Mutating a helical minibinder against a Deinococcus vanadium chloroperoxidase-related protein

The target, possibly one domain of the full protein: MTPLGLWIEEALRLGEQARLGGSDLAQVLAATAVAGHDAFISCWQGKFEYNVARPQSWMDHVQPGWAPSLPTPPFPSYPSGHATVSGAAAEVLAQFFPLQARQLRRDARDAAFSRVVGGIHWGVDGVAGLDVGQRVARALLEKRP

The starting binder, 63 residues long: MSKEEFDFYIEELKNSKKKSAELIALIEEHPEKFGELAPEVMRYLYESSDYLHFILDYLEENN

In silico complex, binder last:
């Protein structure tokens, strides 16, 4: 399941819990998808522009033999794609479901942290990704008061 | 926008996302092609964003 796919499932759960009509639920799902996709675009722009070395390259230099618990993807690490998409999706859902906002934002931080713990992304990548994602989501929602 | 127009944008979105996914997979297999292929990935990602925004607008208008 892609990161955005997991957040779409969460959007469905929250919409059902809140008893949203089909039209309102479709709008929540679409806004989540737009924000997640636009965040993915921002992530790719950041990867292209910043070209930050991944933890595996650093650990190979400093501590030979260390290996991450997850495979290292072959493209530049900054910012984290999982963190960026999760930050955007969680922020959209937090605006639609304010009572769950703290948990949603915590879930996004947990998703970003799990990638850092796995050794794929640096903590900077996760923090930067969440920030980018939140900014994308807020910009989208401001245009749709 | 008609249902026919909505279905068209859904199909175009699927095509655009498929193309960007194929290019990303190619970069994963051939990392040295990142600089060559990344602009094409970005082009299709922007196209998908346009289609997604059109779909969101349609759903908001027909709520």
């Amino acid at each position: 399941m892609t990161p955005l796919g997991l957040w779409i499932e969460e959007a469905l759960r929250l919409g059902e819990q809140a008893r949203l009509g089909g039209s309102d639920l479709a709008q929540v799902l679409a806004a989540t998808a737009v924000a997640g996709h636009d965040a993915f675009i921002s992530c790719w722009q950041g990867k292209f522009e910043y070209n930050v070395a991944r933890p595996q390259s650093w650990m190979d230099h400093v501590q030979p033999g260390w290996a991450p618990s997850l495979p290292t993807p072959p493209f530049p690490s900054y910012p984290s794609g999982h963190a960026t998409v999760s930050g955007a999706a969680a922020e959209v859902l937090a605006q639609f479901f304010p009572l769950q906002a703290r948990q949603l934002r915590r879930d996004a931080r947990d998703a970003a942290f799990s990638r850092v713990v796995g050794g794929i992304h640096w903590g900077v990548d996760g923090v930067a990704g969440l920030d980018v994602g939140q900014r994308v989501a807020r910009a989208l929602l401001e245009k749709r008061p | 926008m008609s249902k026919e127009e909505f279905d068209f944008y859904i199909e175009e979105l699927k095509n655009s996302k498929k193309k960007s996914a194929e290019l990303i997979a190619l970069i994963e297999e051939h990392p040295e092609k990142f600089g060559e292929l990344a602009p094409e990935v970005m082009r299709y990602l922007y196209e998908s964003s346009d289609y997604l925004h059109f779909i969101l607008d349609y759903l908001e208008e027909n709520n």

The site is a mostly helical surface. At one end the target's F40, W44 and F48, with loop residues P74, F75 and P76, form a hydrophobic patch, met by the binder's I24, I27, F34, M42 and L45. In the middle lie the target's polar H37 and D38, with the binder's S49 and H53 hydrogen bonding to D38. The binder's second helix then runs over the target's V34, A30 and A26 toward S23, forming salt bridges with R144 on the way.

Nothing here is measured: the structures are models, and each gain or loss in binding is a judgement computed from the predicted interface. All mutations are in the binder, and each variant is built on, and compared with, the best design so far.

The first variant combines K17Q and L59D, and predicted affinity falls. K17, in the first helix, only grazes the target's H37, while L59, in the second, rests against the target's A26. The variant cannot be placed reliably, so its contacts are unknown. A carboxylate is a poor partner for an alanine methyl group, which makes L59D a plausible cause, but the mutations are not separated. Neither is kept.

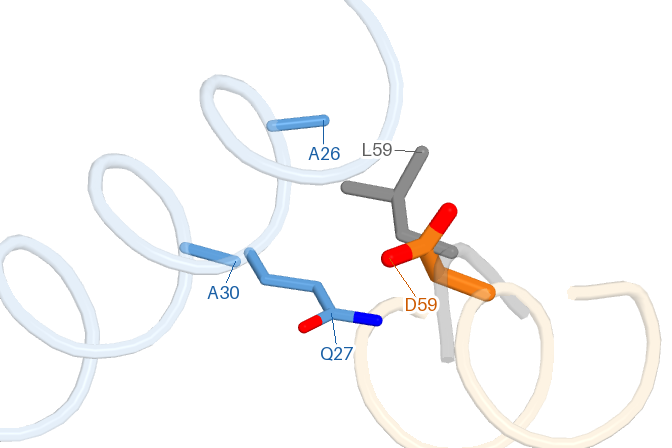
L59D near the target's A26, Q27 and A30, with the old side chain gray, the new one orange and target residues blue, as in all close-ups. Dashes in these pictures mark polar contacts in a single prediction; the text counts only contacts that most of the models share.

F34M leaves predicted affinity about where it was. F34, in the second helix, lies against the target's W44, F48 and P76. Methionine keeps F48 and reaches N51 instead of the other two, while the binder's P31 and V41 lose touch with the target's P74 and W44, respectively. A flexible hydrophobic chain seems an adequate substitute for the ring. The starting design remains the best so far.

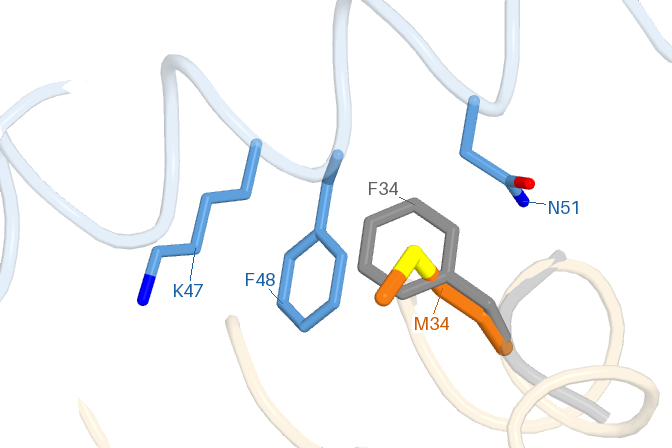
F34M with the target's K47, F48 and N51, the old binder laid onto the new pose.

With S20E and I27V, both in the first helix, predicted affinity rises. S20 has no consistent partner, and the longer glutamate just reaches the target's H37. Valine, one carbon smaller than isoleucine, preserves the contact with the target's W44. A polar group near the histidine or an easier fit against the tryptophan could help, but neither mutation can claim the gain alone. Both are carried forward.

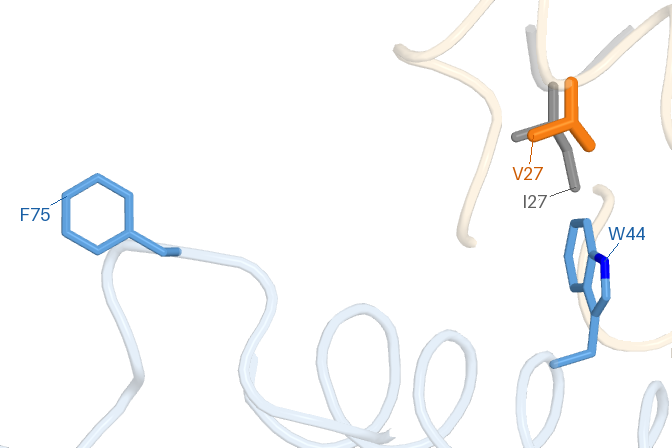
I27V beside the target's W44 and F75.

Predicted affinity falls when E20H is paired with A38F. E20 sits at the edge of the target's H37, and A38, in the second helix, touches the target's F48. No trustworthy binding mode emerges for the variant. A phenyl ring may not fit where a methyl group already meets the target, although replacing the glutamate could also matter. Both are dropped.

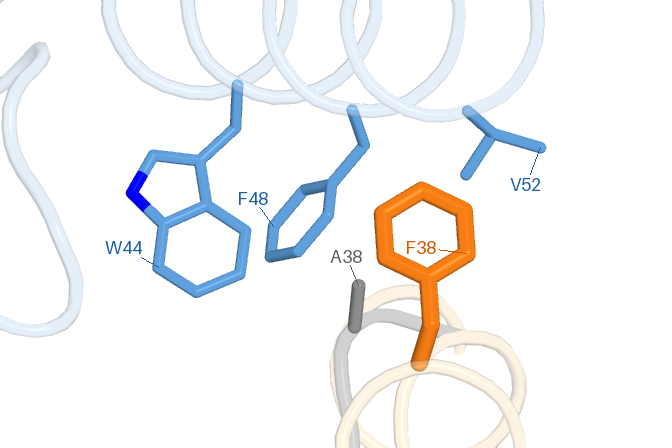
A38F among the target's W44, F48 and V52.

I24T brings a large fall in predicted affinity. I24 presses from the first helix against the target's F40 and W44, and with threonine there the model no longer settles on a complex. Threonine keeps the branched shape but is smaller and carries a hydroxyl, so it probably leaves a gap and puts a polar group against the aromatic rings. I24 stays.

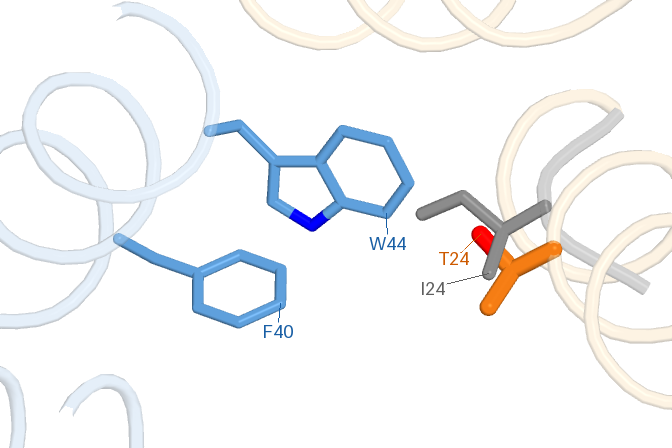
I24T next to the target's F40 and W44.

Next is N63D, and predicted affinity falls. N63, the binder's C-terminal residue, hydrogen bonds to the target's S23, D24 and Q27. Aspartate retains the bonds to S23 and Q27 but loses the one to D24, and now holds a negative charge close to that carboxylate. Trading a hydrogen bond for repulsion is the likely cost, and the neutral amide is retained.

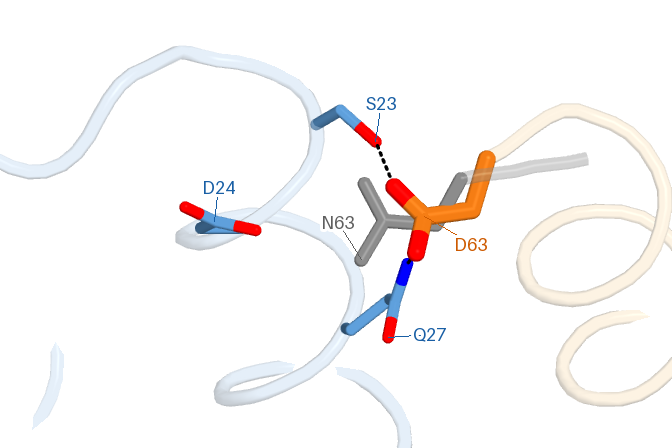
N63D with the target's S23, D24 and Q27.

Predicted affinity hardly moves with E60Y. E60, late in the second helix, lies along the target's Q27 and R144 and forms a salt bridge with the arginine. Tyrosine touches both residues without the salt bridge. Either the ion pair contributes little, or a ring against arginine makes up for it. The mutation is not adopted.

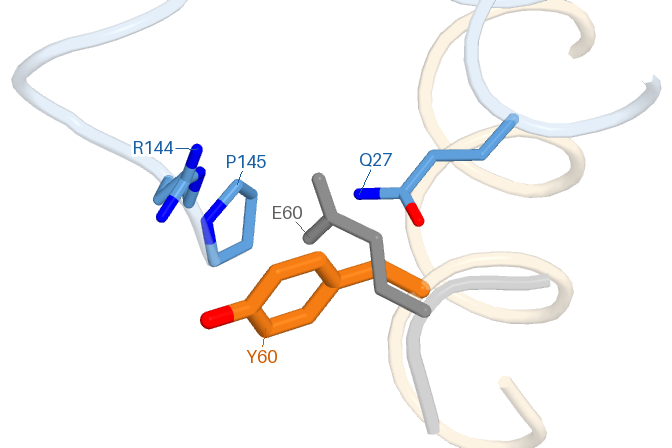
E60Y near the target's Q27, R144 and P145.

For K17S, predicted affinity falls. In the best design so far, K17 hydrogen bonds to the target's H37, whereas the short serine finds no lasting partner. The position appears to give up a contact and receive nothing in exchange, so serine is not taken.

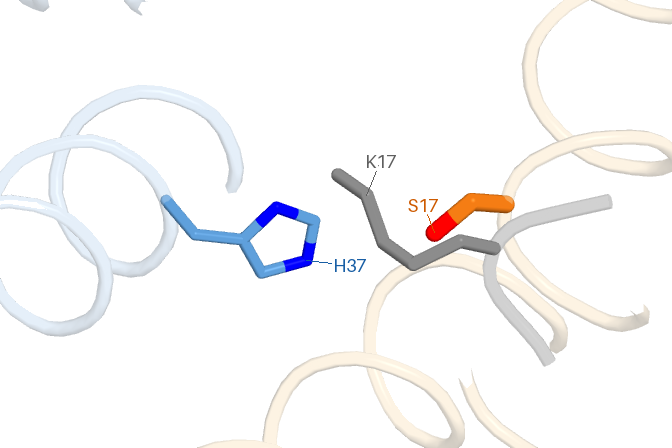
K17S and the target's H37.

Combining P39F with L59R makes predicted affinity fall sharply. Both sit in the second helix, P39 against the target's F48 and L59 against its A26, and the variant's placement is too uncertain to read contacts from. This is another loss involving a charge at 59, now of the opposite sign, which fits a preference for a nonpolar residue there. But exchanging a rigid proline for a bulky ring could be disruptive by itself. Neither goes forward.

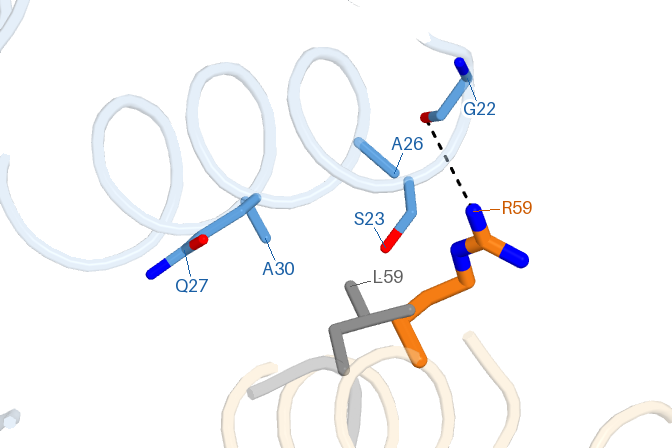
L59R with the target's G22, S23, A26, Q27 and A30.

H53Y is tried alone, and predicted affinity falls. H53, in the second helix, touches the target's V34 and hydrogen bonds to D38. Tyrosine does both and adds close contact with D38 and L140, so the contacts do not explain the loss. Touching more of the target is no guarantee of a better prediction, and histidine remains.

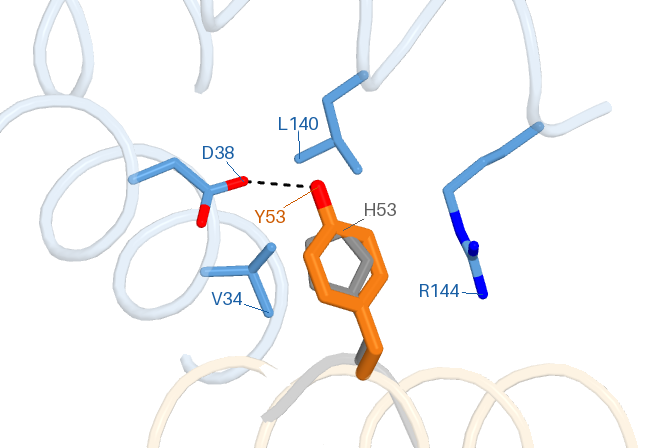
H53Y among the target's V34, D38, L140 and R144.

The pair F34I and S48T gives a fall in predicted affinity. F34 here spans the target's W44, K47, F48 and N51, of which isoleucine reaches only K47. Further along the second helix, threonine meets the target's H37 as serine did, though the binder's K17 loses its hydrogen bond to that histidine. The branched isoleucine may lack the reach to F48 that phenylalanine and methionine share, but S48T could contribute too. Both are set aside.

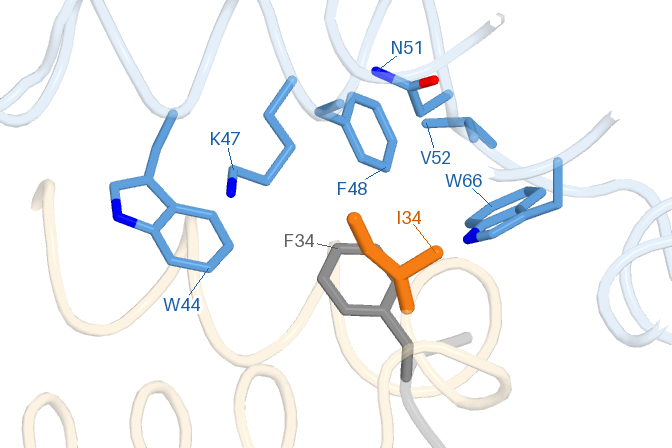
F34I with the target's W44, K47, F48, N51, V52 and W66.

With K17P, predicted affinity rises sharply. The lysine's hydrogen bond to the target's H37 goes, and proline settles against L4, G5 and I8 in the target's N-terminal helix. Other contacts shift as well: the binder's F6 gains the target's G22 and A26, and its I10 gains A26, while its I24, V41 and L45 lose W44. Proline cannot donate a backbone hydrogen bond and often bends a helix, so it may reposition the first helix while supplying a compact nonpolar surface. Unlike serine, it replaces the lost bond with new contacts. This becomes the best design so far.

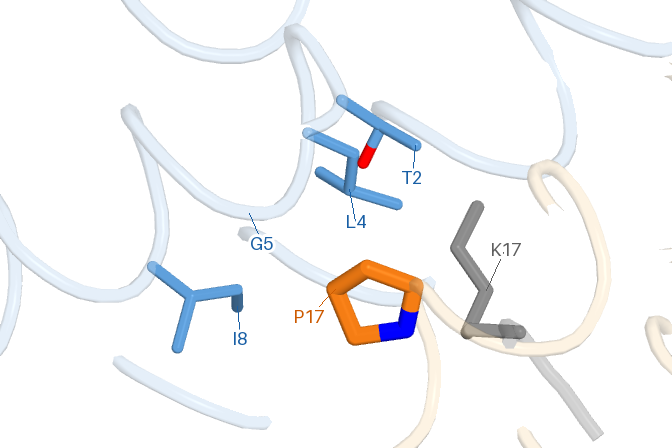
K17P with the target's T2, L4, G5 and I8, the old binder laid onto the new pose.

Predicted affinity falls with L45M. L45, in the second helix, fits against the target's F40 and I41 and makes a backbone hydrogen bond to H37. Methionine keeps all this and also leans on H37. Meanwhile the binder's E20, by now hydrogen bonded to H37, trades that bond for contact with the target's T2 and a bond to the backbone of L4, and the binder's L23 loses the target's W44. The longer chain may disturb the arrangement around the histidine, so leucine is kept.

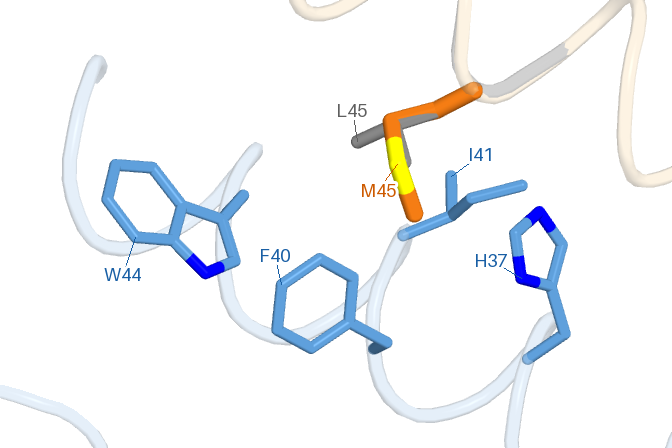
L45M beside the target's H37, F40, I41 and W44.

When P31N accompanies F34M, predicted affinity falls steeply. P31, in the loop between the binder's helices, touches the target's P74, and F34 covers the target's W44, F48, F75 and P76. The variant yields no dependable model of the complex. Since F34M was neutral in the starting design, suspicion rests on P31N, which swaps a rigid nonpolar ring for a flexible polar residue, though it is not tested alone. The pair is discarded.

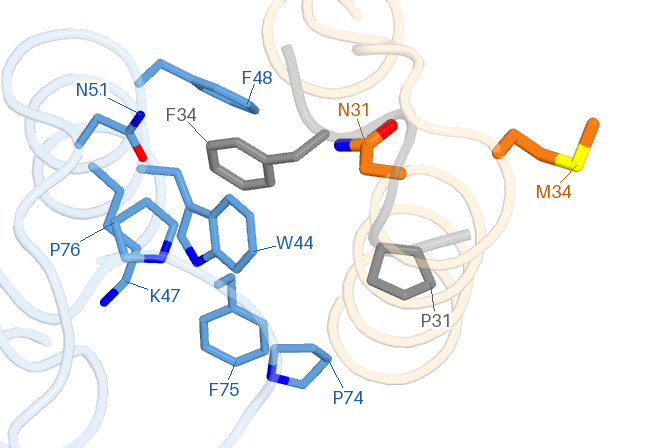
F34M and P31N with the target's W44, K47, F48, N51, P74, F75 and P76, the variant laid onto the earlier design's pose.

A21Q makes no real difference to predicted affinity. A21, in the first helix, brushes the target's T2, and glutamine makes fuller contact with it. This spot near the target's N terminus seems to accept a longer polar chain without rewarding it. Alanine stays.

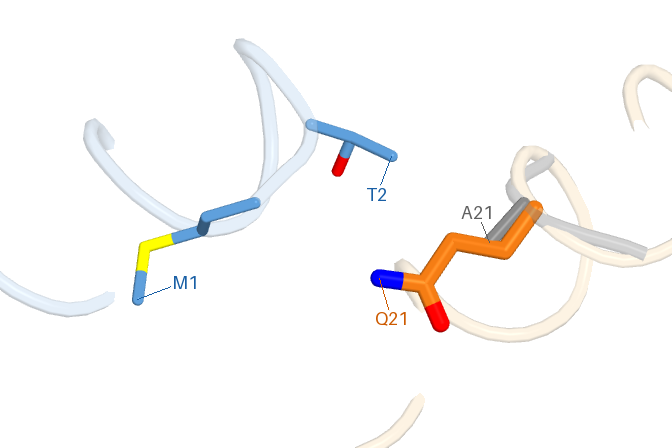
A21Q near the target's M1 and T2.

For Y46R, predicted affinity rises. Y46, in the second helix, lies against the target's I41 and hydrogen bonds to Q45, whereas arginine only skims I41. Less contact does not account for a gain. A flexible charged chain may be more comfortable at this edge, or may suit the acidic binder itself, but that is conjecture. R46 is carried forward.

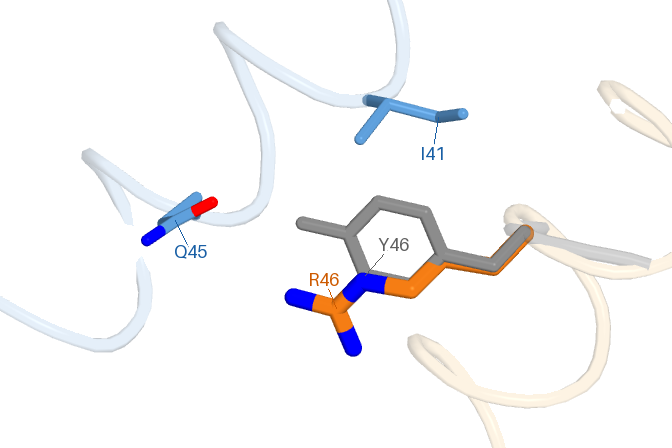
Y46R with the target's I41 and Q45.

F34M, now alone in the updated design, leaves predicted affinity essentially unchanged. Methionine keeps the phenylalanine's contacts with the target's F48, F75 and P76 but loses W44, and the binder's distant N63 eases away from the target's S23. The repeated tolerance strengthens the inference that P31N drove the earlier loss. F34 is retained.

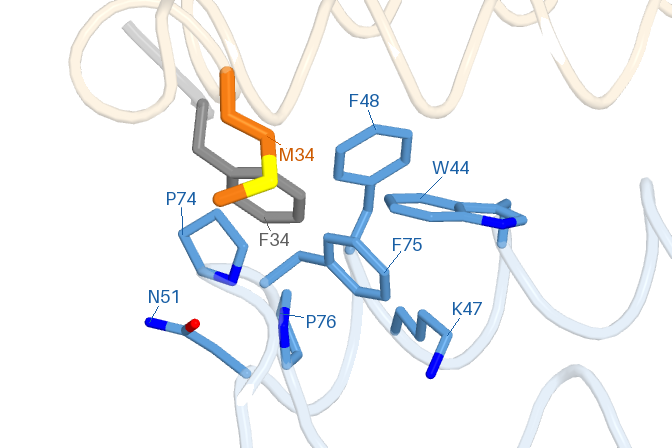
F34M among the target's W44, K47, F48, N51, P74, F75 and P76.

The best design overall carries K17P, S20E, I27V and Y46R. Its modelled interface is confident, and its predicted affinity is far above that of the starting binder.

Its sequence: MSKEEFDFYIEELKNSPKKEAELIALVEEHPEKFGELAPEVMRYLRESSDYLHFILDYLEENN

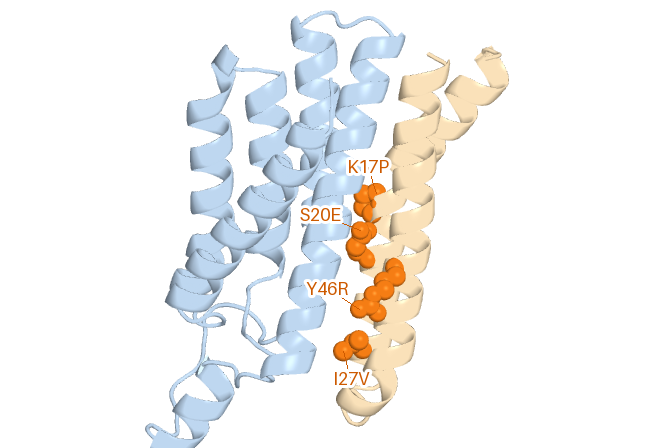
The whole final complex, with the target pale blue, the binder pale orange and side chains that differ from the start as orange spheres.

The predictions favor a binder that covers the target's aromatic patch with well-fitted hydrophobic side chains: isoleucine at 24 and leucine at 45 against F40, valine at 27 and methionine at 42 against W44, and phenylalanine or methionine at 34 against F48. They also favor proline at 17 against the target's L4, G5 and I8, with the binder's F6, I10 and L13 lying along the target's G22 to A30.

Polar partners complete the modelled interface: the binder's E20 for the target's H37, S49 and H53 for D38, and a neutral N63 near S23 and D24. Arginine is preferred to tyrosine at binder position 46, while the salt bridge from 60 to the target's R144 appears replaceable.

In the binder, the predictions argue most strongly against threonine at 24, and also against serine at 17, methionine at 45, tyrosine at 53 and aspartate at 63. With less certainty, because these changes come only in pairs, they discourage replacing P31, bulky rings at 38 or 39, isoleucine at 34, and either charge at 59, where leucine meets the target's A26.